Nanobody variants against a DUF2726 domain-containing protein

The target is a DUF2726 domain-containing protein from Gammaproteobacteria, possibly a single domain of it. Its site joins helical stretches from near both ends of the chain with the C-terminal tail, and mixes hydrophobic and charged residues.

Target sequence: MYKKIEFLNKNQIETVNIIRSEVQDRYWILNKIRLSEFLYSVKEYGTPEFYDDFKRINQITLPCVIFDTHENTLTAAIFFESEPAAEEVLKGAGVTYIMINQTKDALTHPELLRFYRE

Starting nanobody (VHH, 121 residues): QVQLVESGGGLVQPGGSLRLSCAASGFTISDYWMTWVRQAPGKGPEWIATIFTNGQLQYADSTKGRFTISRDNAKNTLYLQMTSLKPEDTALYYCARRLRRSADPLDFKYRGPGTQVTVSS

Structure prediction before any mutation:
Amino acid sequence: MYKKIEFLNKNQIETVNIIRSEVQDRYWILNKIRLSEFLYSVKEYGTPEFYDDFKRINQITLPCVIFDTHENTLTAAIFFESEPAAEEVLKGAGVTYIMINQTKDALTHPELLRFYRE
Amino acid sequence: QVQLVESGGGLVQPGGSLRLSCAASGFTISDYWMTWVRQAPGKGPEWIATIFTNGQLQYADSTKGRFTISRDNAKNTLYLQMTSLKPEDTALYYCARRLRRSADPLDFKYRGPGTQVTVSS
């Protein structure tokens, strides 16, 4: 027996709806995607260093992403609460880390706004 | 050709009210972030208010509660309703089509020539 649960809270839904309505057509806004879908270790396959990297990225779920359909790559990740471990990995991979504390931040956050239509 | 033309400025006594209009042509105002800015003599530009595409509003602290931004999409016109006017509100007021990709509310691609508001007894 299973029951349905809420995927996102009301404020997160409103925030995501604003972002989806404002971003350029080239970007997809996706939710709850595992970081290992986008990143892969540069270490030699089979080494302990490779498996440590893989474990690290496989344990991180990105609550909201900006996916670039022209480059076929992750370009930014949006968090609704501070995630320092995720921030460190994303910075190292050249992925913009965006923190949204409240819905109005979707209209003011400088790193987010650059993905919006003109 | 994008054009913004303000009207409704003038001389008003302290405590008075005034409604500014901004007629837009060459684009649909509801598709863009629209803003009011003022510039007093000898001072830099001051952001007043923005109406976003989804209808949400933001106001500067200096005029919050006294000024109201709105739009009439059928007339393609932006408004600024000003109440409880003070001598400090004396400035050139202009509307602008704000750049969406900038967090700076004074970063805009197009603006009008402005309309003068003078608050004096």
């Amino acid at each position: 027996m299973y029951k349905k649960i809420e995927f996102l809270n009301k404020n997160q839904i409103e925030t995501v709806n604003i972002i989806r309505s404002e971003v350029q057509d080239r970007y997809w806004i996706l939710n709850k995607i595992r970081l290992s879908e986008f990143l892969y270790s540069v270490k030699e396959y089979g080494t302990p260093e490779f498996y440590d990297d893989f474990k690290r990225i496989n344990q991180i779920t990105l609550p909201c992403v900006i996916f670039d359909t022209h480059e076929n790559t992750l370009t930014a990740a949006i968090f609704f609460e501070s995630e320092p471990a995720a921030e460190e990995v994303l910075k190292g991979a050249g992925v913009t880390y965006i923190m949204i504390n409240q819905t109005k931040d979707a209209l003011t956050h400088p790193e987010l706004l650059r993905f919006y239509r003109e | 050709q994008v054009q913004l033309v303000e009207s409704g400025g003038g001389l008003v006594q302290p405590g008075g009210s005034l409604r500014l209009s901004c007629a837009a042509s060459g684009f649909t105002i509801s598709d863009y972030w629209m803003t009011w800015v003022r510039q007093a003599p000898g001072k830099g530009p001051e952001w007043i208010a923005t109406i976003f595409t989804n209808g949400q509003l933001q106001y500067a602290d200096s005029t919050k509660g006294r000024f109201t931004i709105s739009r009439d999409n059928a007339k393609n016109t932006l408004y600024l309703q000003m109440t409880s006017l003070k001598p400090e509100d004396t400035a050139l007021y202009y509307c602008a089509r704000r750049l969406r990709r900038s967090a700076d509310p004074l970063d805009f691609k197009y603006r009008g020539p402005g309309t003068q508001v003078t608050v004096s007894s």

Numbering is sequential along each chain and follows no antibody scheme. All structures and binding effects here are computed, so experiments might show something different.

At the start, the binder's Trp33 in CDR1 lies against target Glu22, Leu107, Leu113 and Tyr116. In CDR2, Phe52 and Gln56 touch target Leu107, while Thr53 and Gln56 hydrogen-bond to target Glu22 and Glu14 respectively. In CDR3, Arg100 and Arg101 run along the target's tail, and Ala103 meets target Pro110. Each round applies its swaps to the running best, initially this design.

1. The swaps are W33Y and A103Q, and predicted binding worsens. Beforehand, the binder's Trp33 spans target Glu22, Leu107, Leu113 and Tyr116, and its small Ala103 rests on target Pro110. The variant cannot be placed reliably, so its contacts are unknown. Tyrosine may cover less of the patch, or glutamine may crowd the proline.

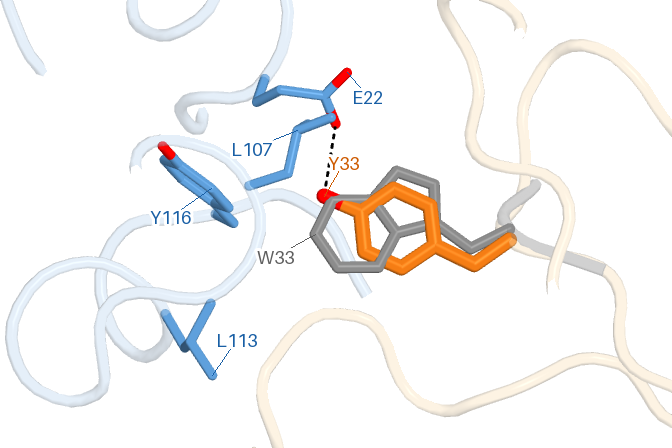
W33Y beside target Glu22, Leu107, Leu113 and Tyr116, with the old side chain gray, the new one orange and target residues blue. Only one of the repeated predictions is pictured each time, with dashes for its possible hydrogen bonds; a bond that most other predictions lack is treated as absent in the text.

2. The W33N and A103V variant is predicted to be a worse binder than the running best. No dependable bound structure emerges. Small, polar asparagine seems a poor substitute for an indole lying against the target's leucines and Tyr116, although the branched valine near target Pro110 could share the blame.

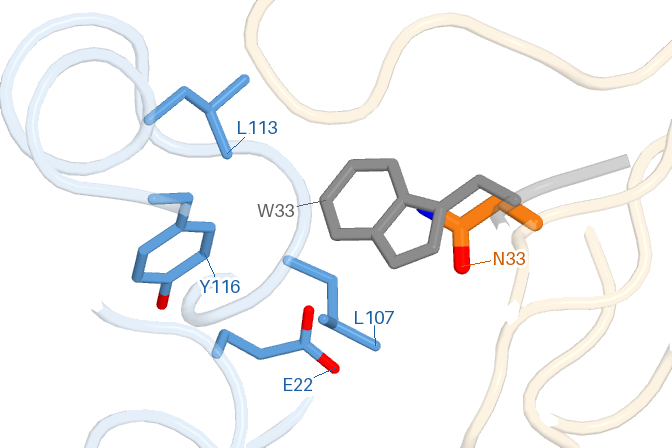
W33N with target Glu22, Leu107, Leu113 and Tyr116.

3. L99Q with R101N, both in CDR3, is worth a look because it impairs modelled binding. The binder's Leu99 only grazes target Glu118, whereas its Arg101 forms a salt bridge with that residue and a hydrogen bond to the target's Tyr116 backbone. The new arrangement is uncertain, but losing arginine's charge and reach is the likelier cost.

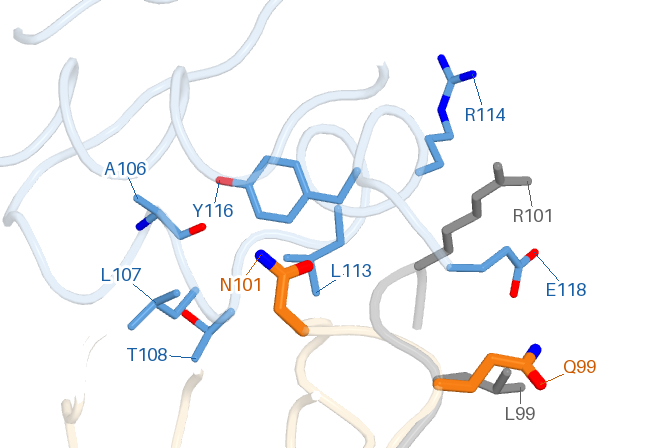
R101N and L99Q, laid onto the earlier design's pose, with target residues including Leu113, Tyr116 and Glu118.

4. With R101E alone, the binder is expected to bind far more weakly than the running best. The swap puts a negative charge where arginine pairs with target Glu118, and the model finds no convincing placement. Repulsion probably replaces attraction, and glutamate's side chain cannot donate a hydrogen bond to the target's Tyr116 backbone. This fits the milder loss in the variant carrying neutral asparagine.

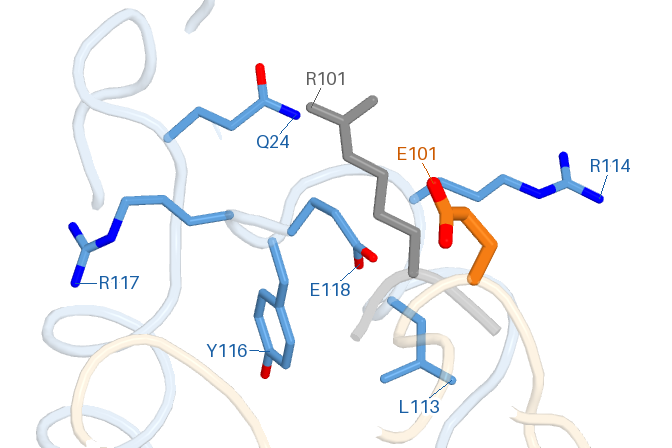
R101E among target residues including Arg114, Tyr116, Arg117 and Glu118.

5. For Q56W together with R100F, predicted binding worsens sharply. The binder's Arg100 normally makes a salt bridge to target Glu22 and hydrogen bonds to the backbone of target Arg117 and Glu118, none of which a phenyl ring can supply. Tryptophan also adds bulk where binder Gln56 meets target Glu14 and Leu107. The variant's geometry is unresolved, and either swap could be responsible.

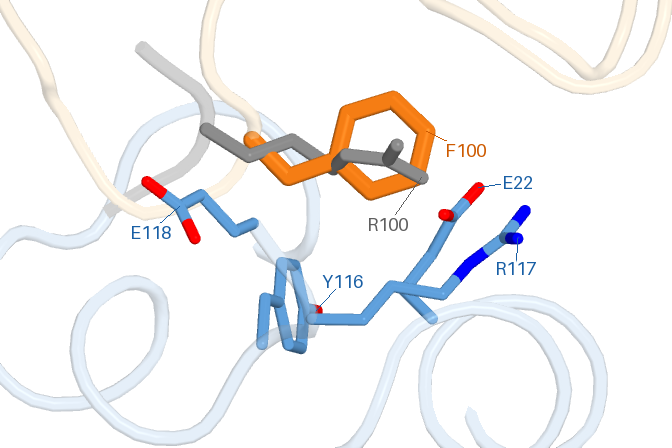
R100F with target Glu22, Tyr116, Arg117 and Glu118.

6. The W33V and Q58D variant is a far worse predicted binder than the running best. Valine is hydrophobic but probably too small to cover the target surface beneath Trp33. Aspartate shortens and charges a CDR2 side chain that only skims target Lys104 and Thr108. No trustworthy complex is available to show what either new residue does.

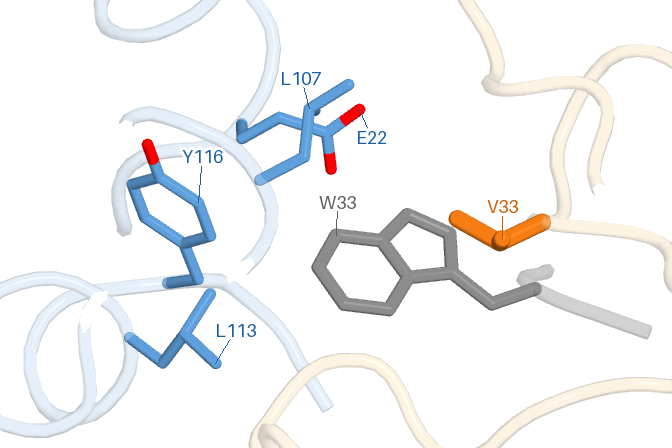
W33V with target Glu22, Leu107, Leu113 and Tyr116.

7. S102P merits attention because it greatly impairs computed binding. The binder's Ser102 hardly reaches target Leu113, and the variant has no settled position, so direct contacts do not explain the loss. Proline restricts the backbone and removes an amide hydrogen, which may distort CDR3 right beside Arg100 and Arg101.

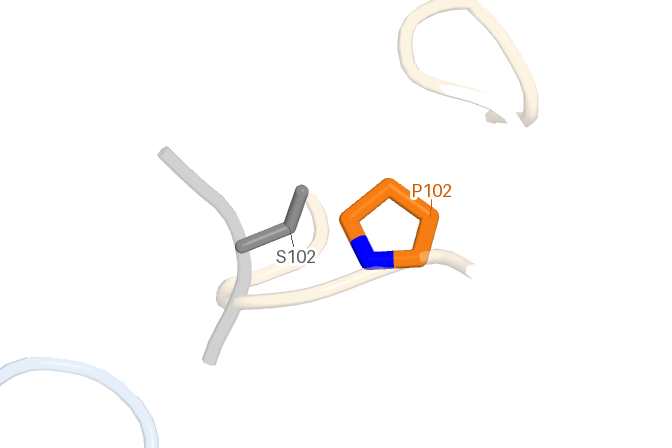
S102P, laid onto the earlier design's pose, with no target residue close enough to draw.

8. Carrying N54V and R100S, the binder is predicted to bind more weakly than the running best. Its Asn54 in CDR2 has only a glancing contact with target Ile18 to lose. Serine at 100, however, is uncharged and presumably too short to link target Glu22 with the tail. The binding mode is unclear, and any effect of valine may be masked.

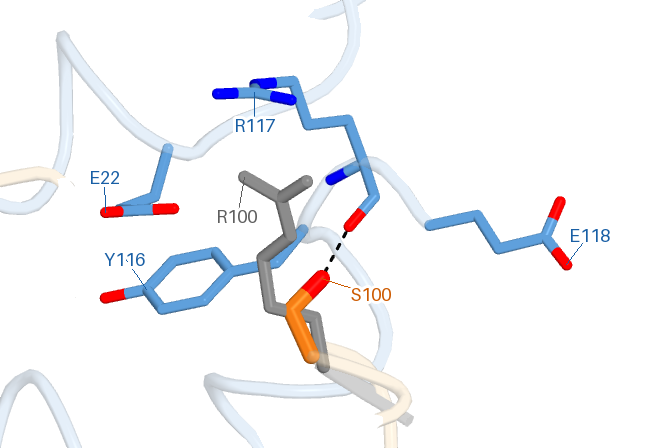
R100S with target Glu22, Tyr116, Arg117 and Glu118.

9. Here the swaps are F52H and A103P, and modelled binding worsens. Histidine brings a more polar ring to where binder Phe52 leans on target Leu107, while proline stiffens CDR3 opposite target Pro110. Either could be unfavorable, and the model offers no reliable view of the new contacts.

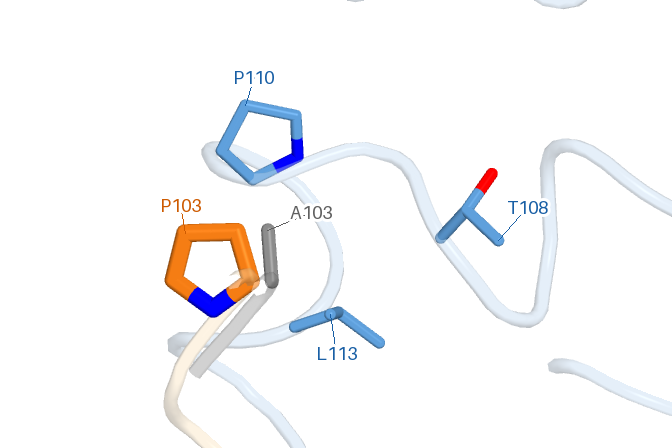
A103P with target Thr108, Pro110 and Leu113.

10. The Q58M variant is predicted to be a far better binder than the running best. Where glutamine only brushes target Lys104 and Thr108, methionine settles against both. Its flexible, nonpolar chain plausibly suits the hydrocarbon stem of lysine and the methyl group of threonine. The binder's Arg100 loses its packing against target Glu118, apparently an affordable change. Q58M is carried forward.

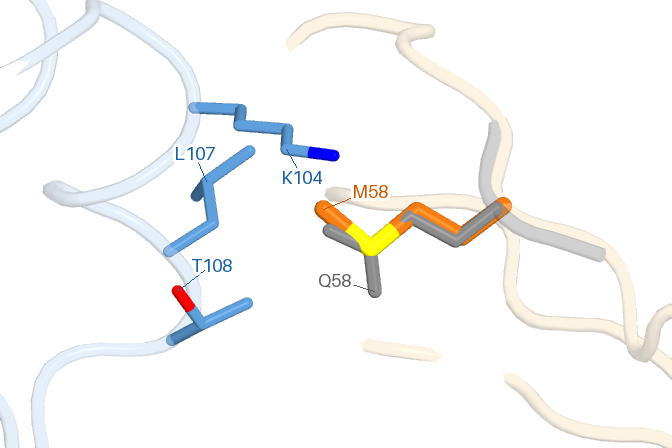
Q58M with target Lys104, Leu107 and Thr108.

11. L99N with F108V is worth noting because it improves predicted binding. The faint contact between binder Leu99 and target Glu118 disappears, and binder position 108 makes no lasting contact before or after. Contacts therefore do not explain the gain, though an effect on the shape of CDR3 is possible. Both swaps join Met58 in the running best.

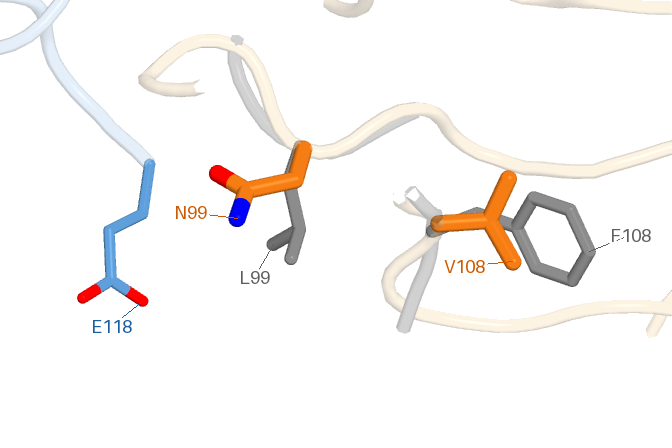
L99N and F108V with target Glu118.

12. With N54L and L57I in CDR2, the binder is expected to bind more strongly than the running best. Its Asn54 scarcely meets target Ile18 and Leu107, whereas Leu54 lies against target Ile18 and Ser21, and binder Gln56 gains contact with Ile18 too. Position 57 has no stable target contact in either form. Added hydrophobic cover of the helix is the likely reason, though N54L is not tested alone. Both swaps are kept.

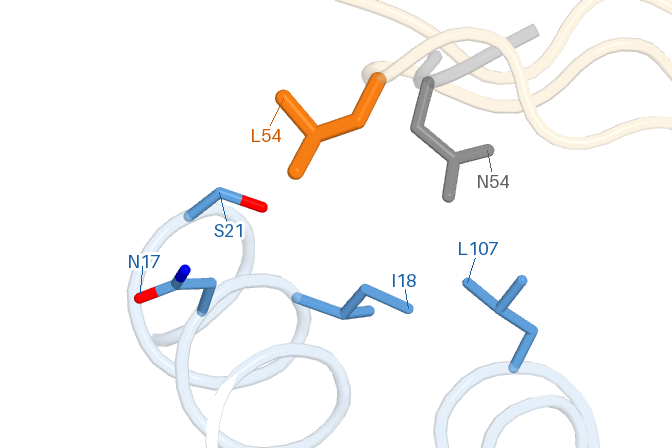
N54L with target Asn17, Ile18, Ser21 and Leu107.

13. This round combines W33Y and A103V, and predicted binding worsens greatly. The binder's Tyr33 keeps tryptophan's hydrogen bond and packing with target Glu22 but gives up Leu107, Leu113 and Tyr116. Its Val103 rests on target Pro110, which alanine now only grazes. Elsewhere, binder Arg101 leaves target Leu113, and binder Lys109 loses a salt bridge to target Glu118. Lost hydrophobic coverage at 33 probably matters most, but valine may contribute.

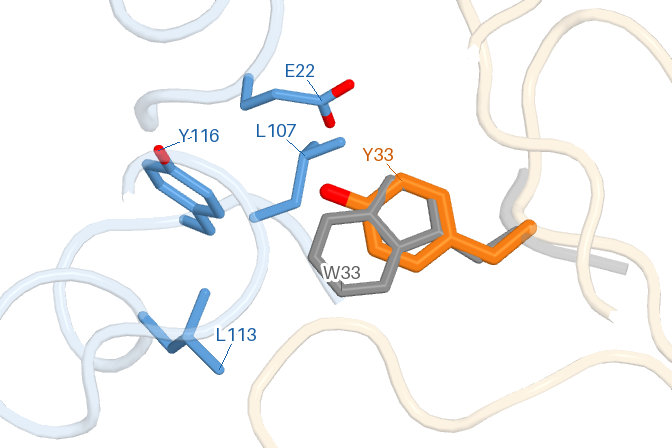
W33Y with target Glu22, Leu107, Leu113 and Tyr116.

14. The F52I variant is, by prediction, about as good a binder as the running best. Isoleucine retains target Leu107 and adds Ile18. Binder Thr53 gains a backbone hydrogen bond to target Glu22, and binder Arg101 picks up target Arg117 and the Arg114 backbone. In exchange, the binder's Trp33, Gln56 and Met58 lose packing with target Leu113, Leu107 and Lys104 respectively. These changes seem to cancel, and Phe52 stays.

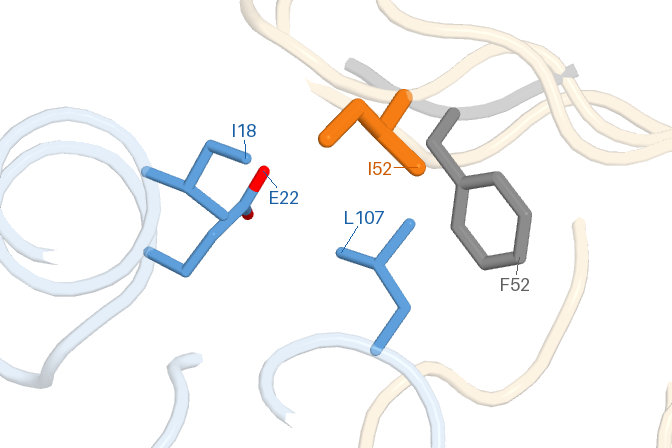
F52I with target Ile18, Glu22 and Leu107.

15. Q56W with R100W deserves a look because it severely impairs computed binding. In the running best, Gln56 sits against target Ile18 and Leu107, and Arg100 ties target Glu22 to the tail. The variant cannot be positioned with confidence. As in round 5, an aromatic ring probably fails to replace arginine's charge and hydrogen bonds, but both variants contain Q56W, which could itself be harmful.

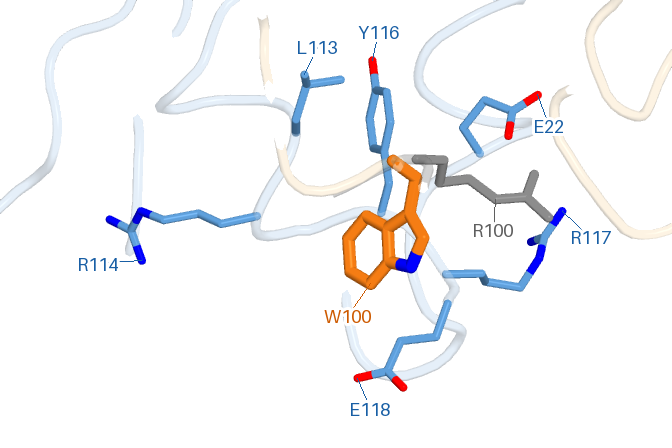
R100W among target residues including Glu22, Tyr116, Arg117 and Glu118.

16. Given F52W, the binder is predicted to bind far more weakly than the running best. Tryptophan touches target Leu107 as phenylalanine does, but the binder's Trp33 loses its own contact with that leucine. Since isoleucine is tolerated at 52, the larger ring may be crowding the shared patch. Phe52 is retained.

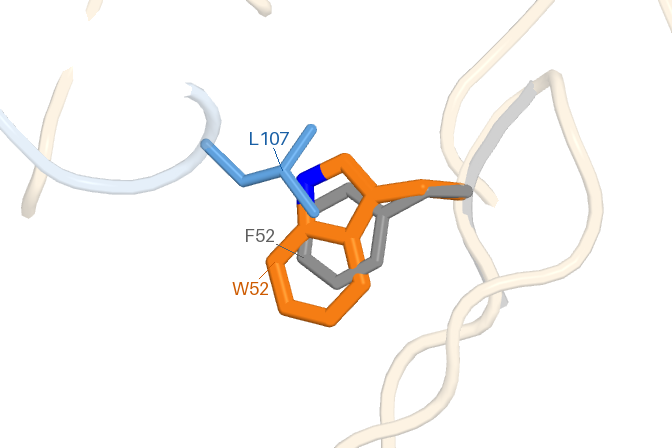
F52W with target Leu107.

The best design overall comes from round 12 and carries N54L, L57I, Q58M, L99N and F108V. It is predicted to bind far better than the start, and its interface is modelled with confidence.

Final sequence: QVQLVESGGGLVQPGGSLRLSCAASGFTISDYWMTWVRQAPGKGPEWIATIFTLGQIMYADSTKGRFTISRDNAKNTLYLQMTSLKPEDTALYYCARRNRRSADPLDVKYRGPGTQVTVSS

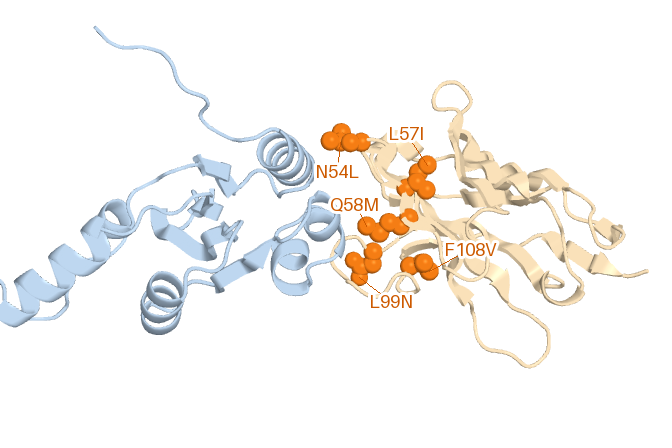
The whole final complex, with the target pale blue, the binder pale orange and side chains that differ from the start as orange spheres.

The predictions favor a binder that covers the target's hydrophobic patch broadly. Tryptophan at binder position 33 spans target Leu107, Leu113 and Tyr116 and, like binder Thr53, hydrogen-bonds to target Glu22. Position 52 suits a moderately sized hydrophobic residue, either phenylalanine or isoleucine. Methionine at 58, against target Lys104, Leu107 and Thr108, gives the clearest predicted gain. Leucine at 54 appears to extend the cover to target Ile18 and Ser21, with Gln56 alongside.

At the target's acidic residues, the predictions favor long, positive side chains: binder Arg100 for Glu22 and the tail backbone, and binder Arg101 and Lys109 for Glu118. Single swaps argue against glutamate at binder position 101, proline at 102 and tryptophan at 52. Smaller residues at 33, loss of arginine at 100 and tryptophan at 56 also look best avoided, though that evidence comes only from paired swaps.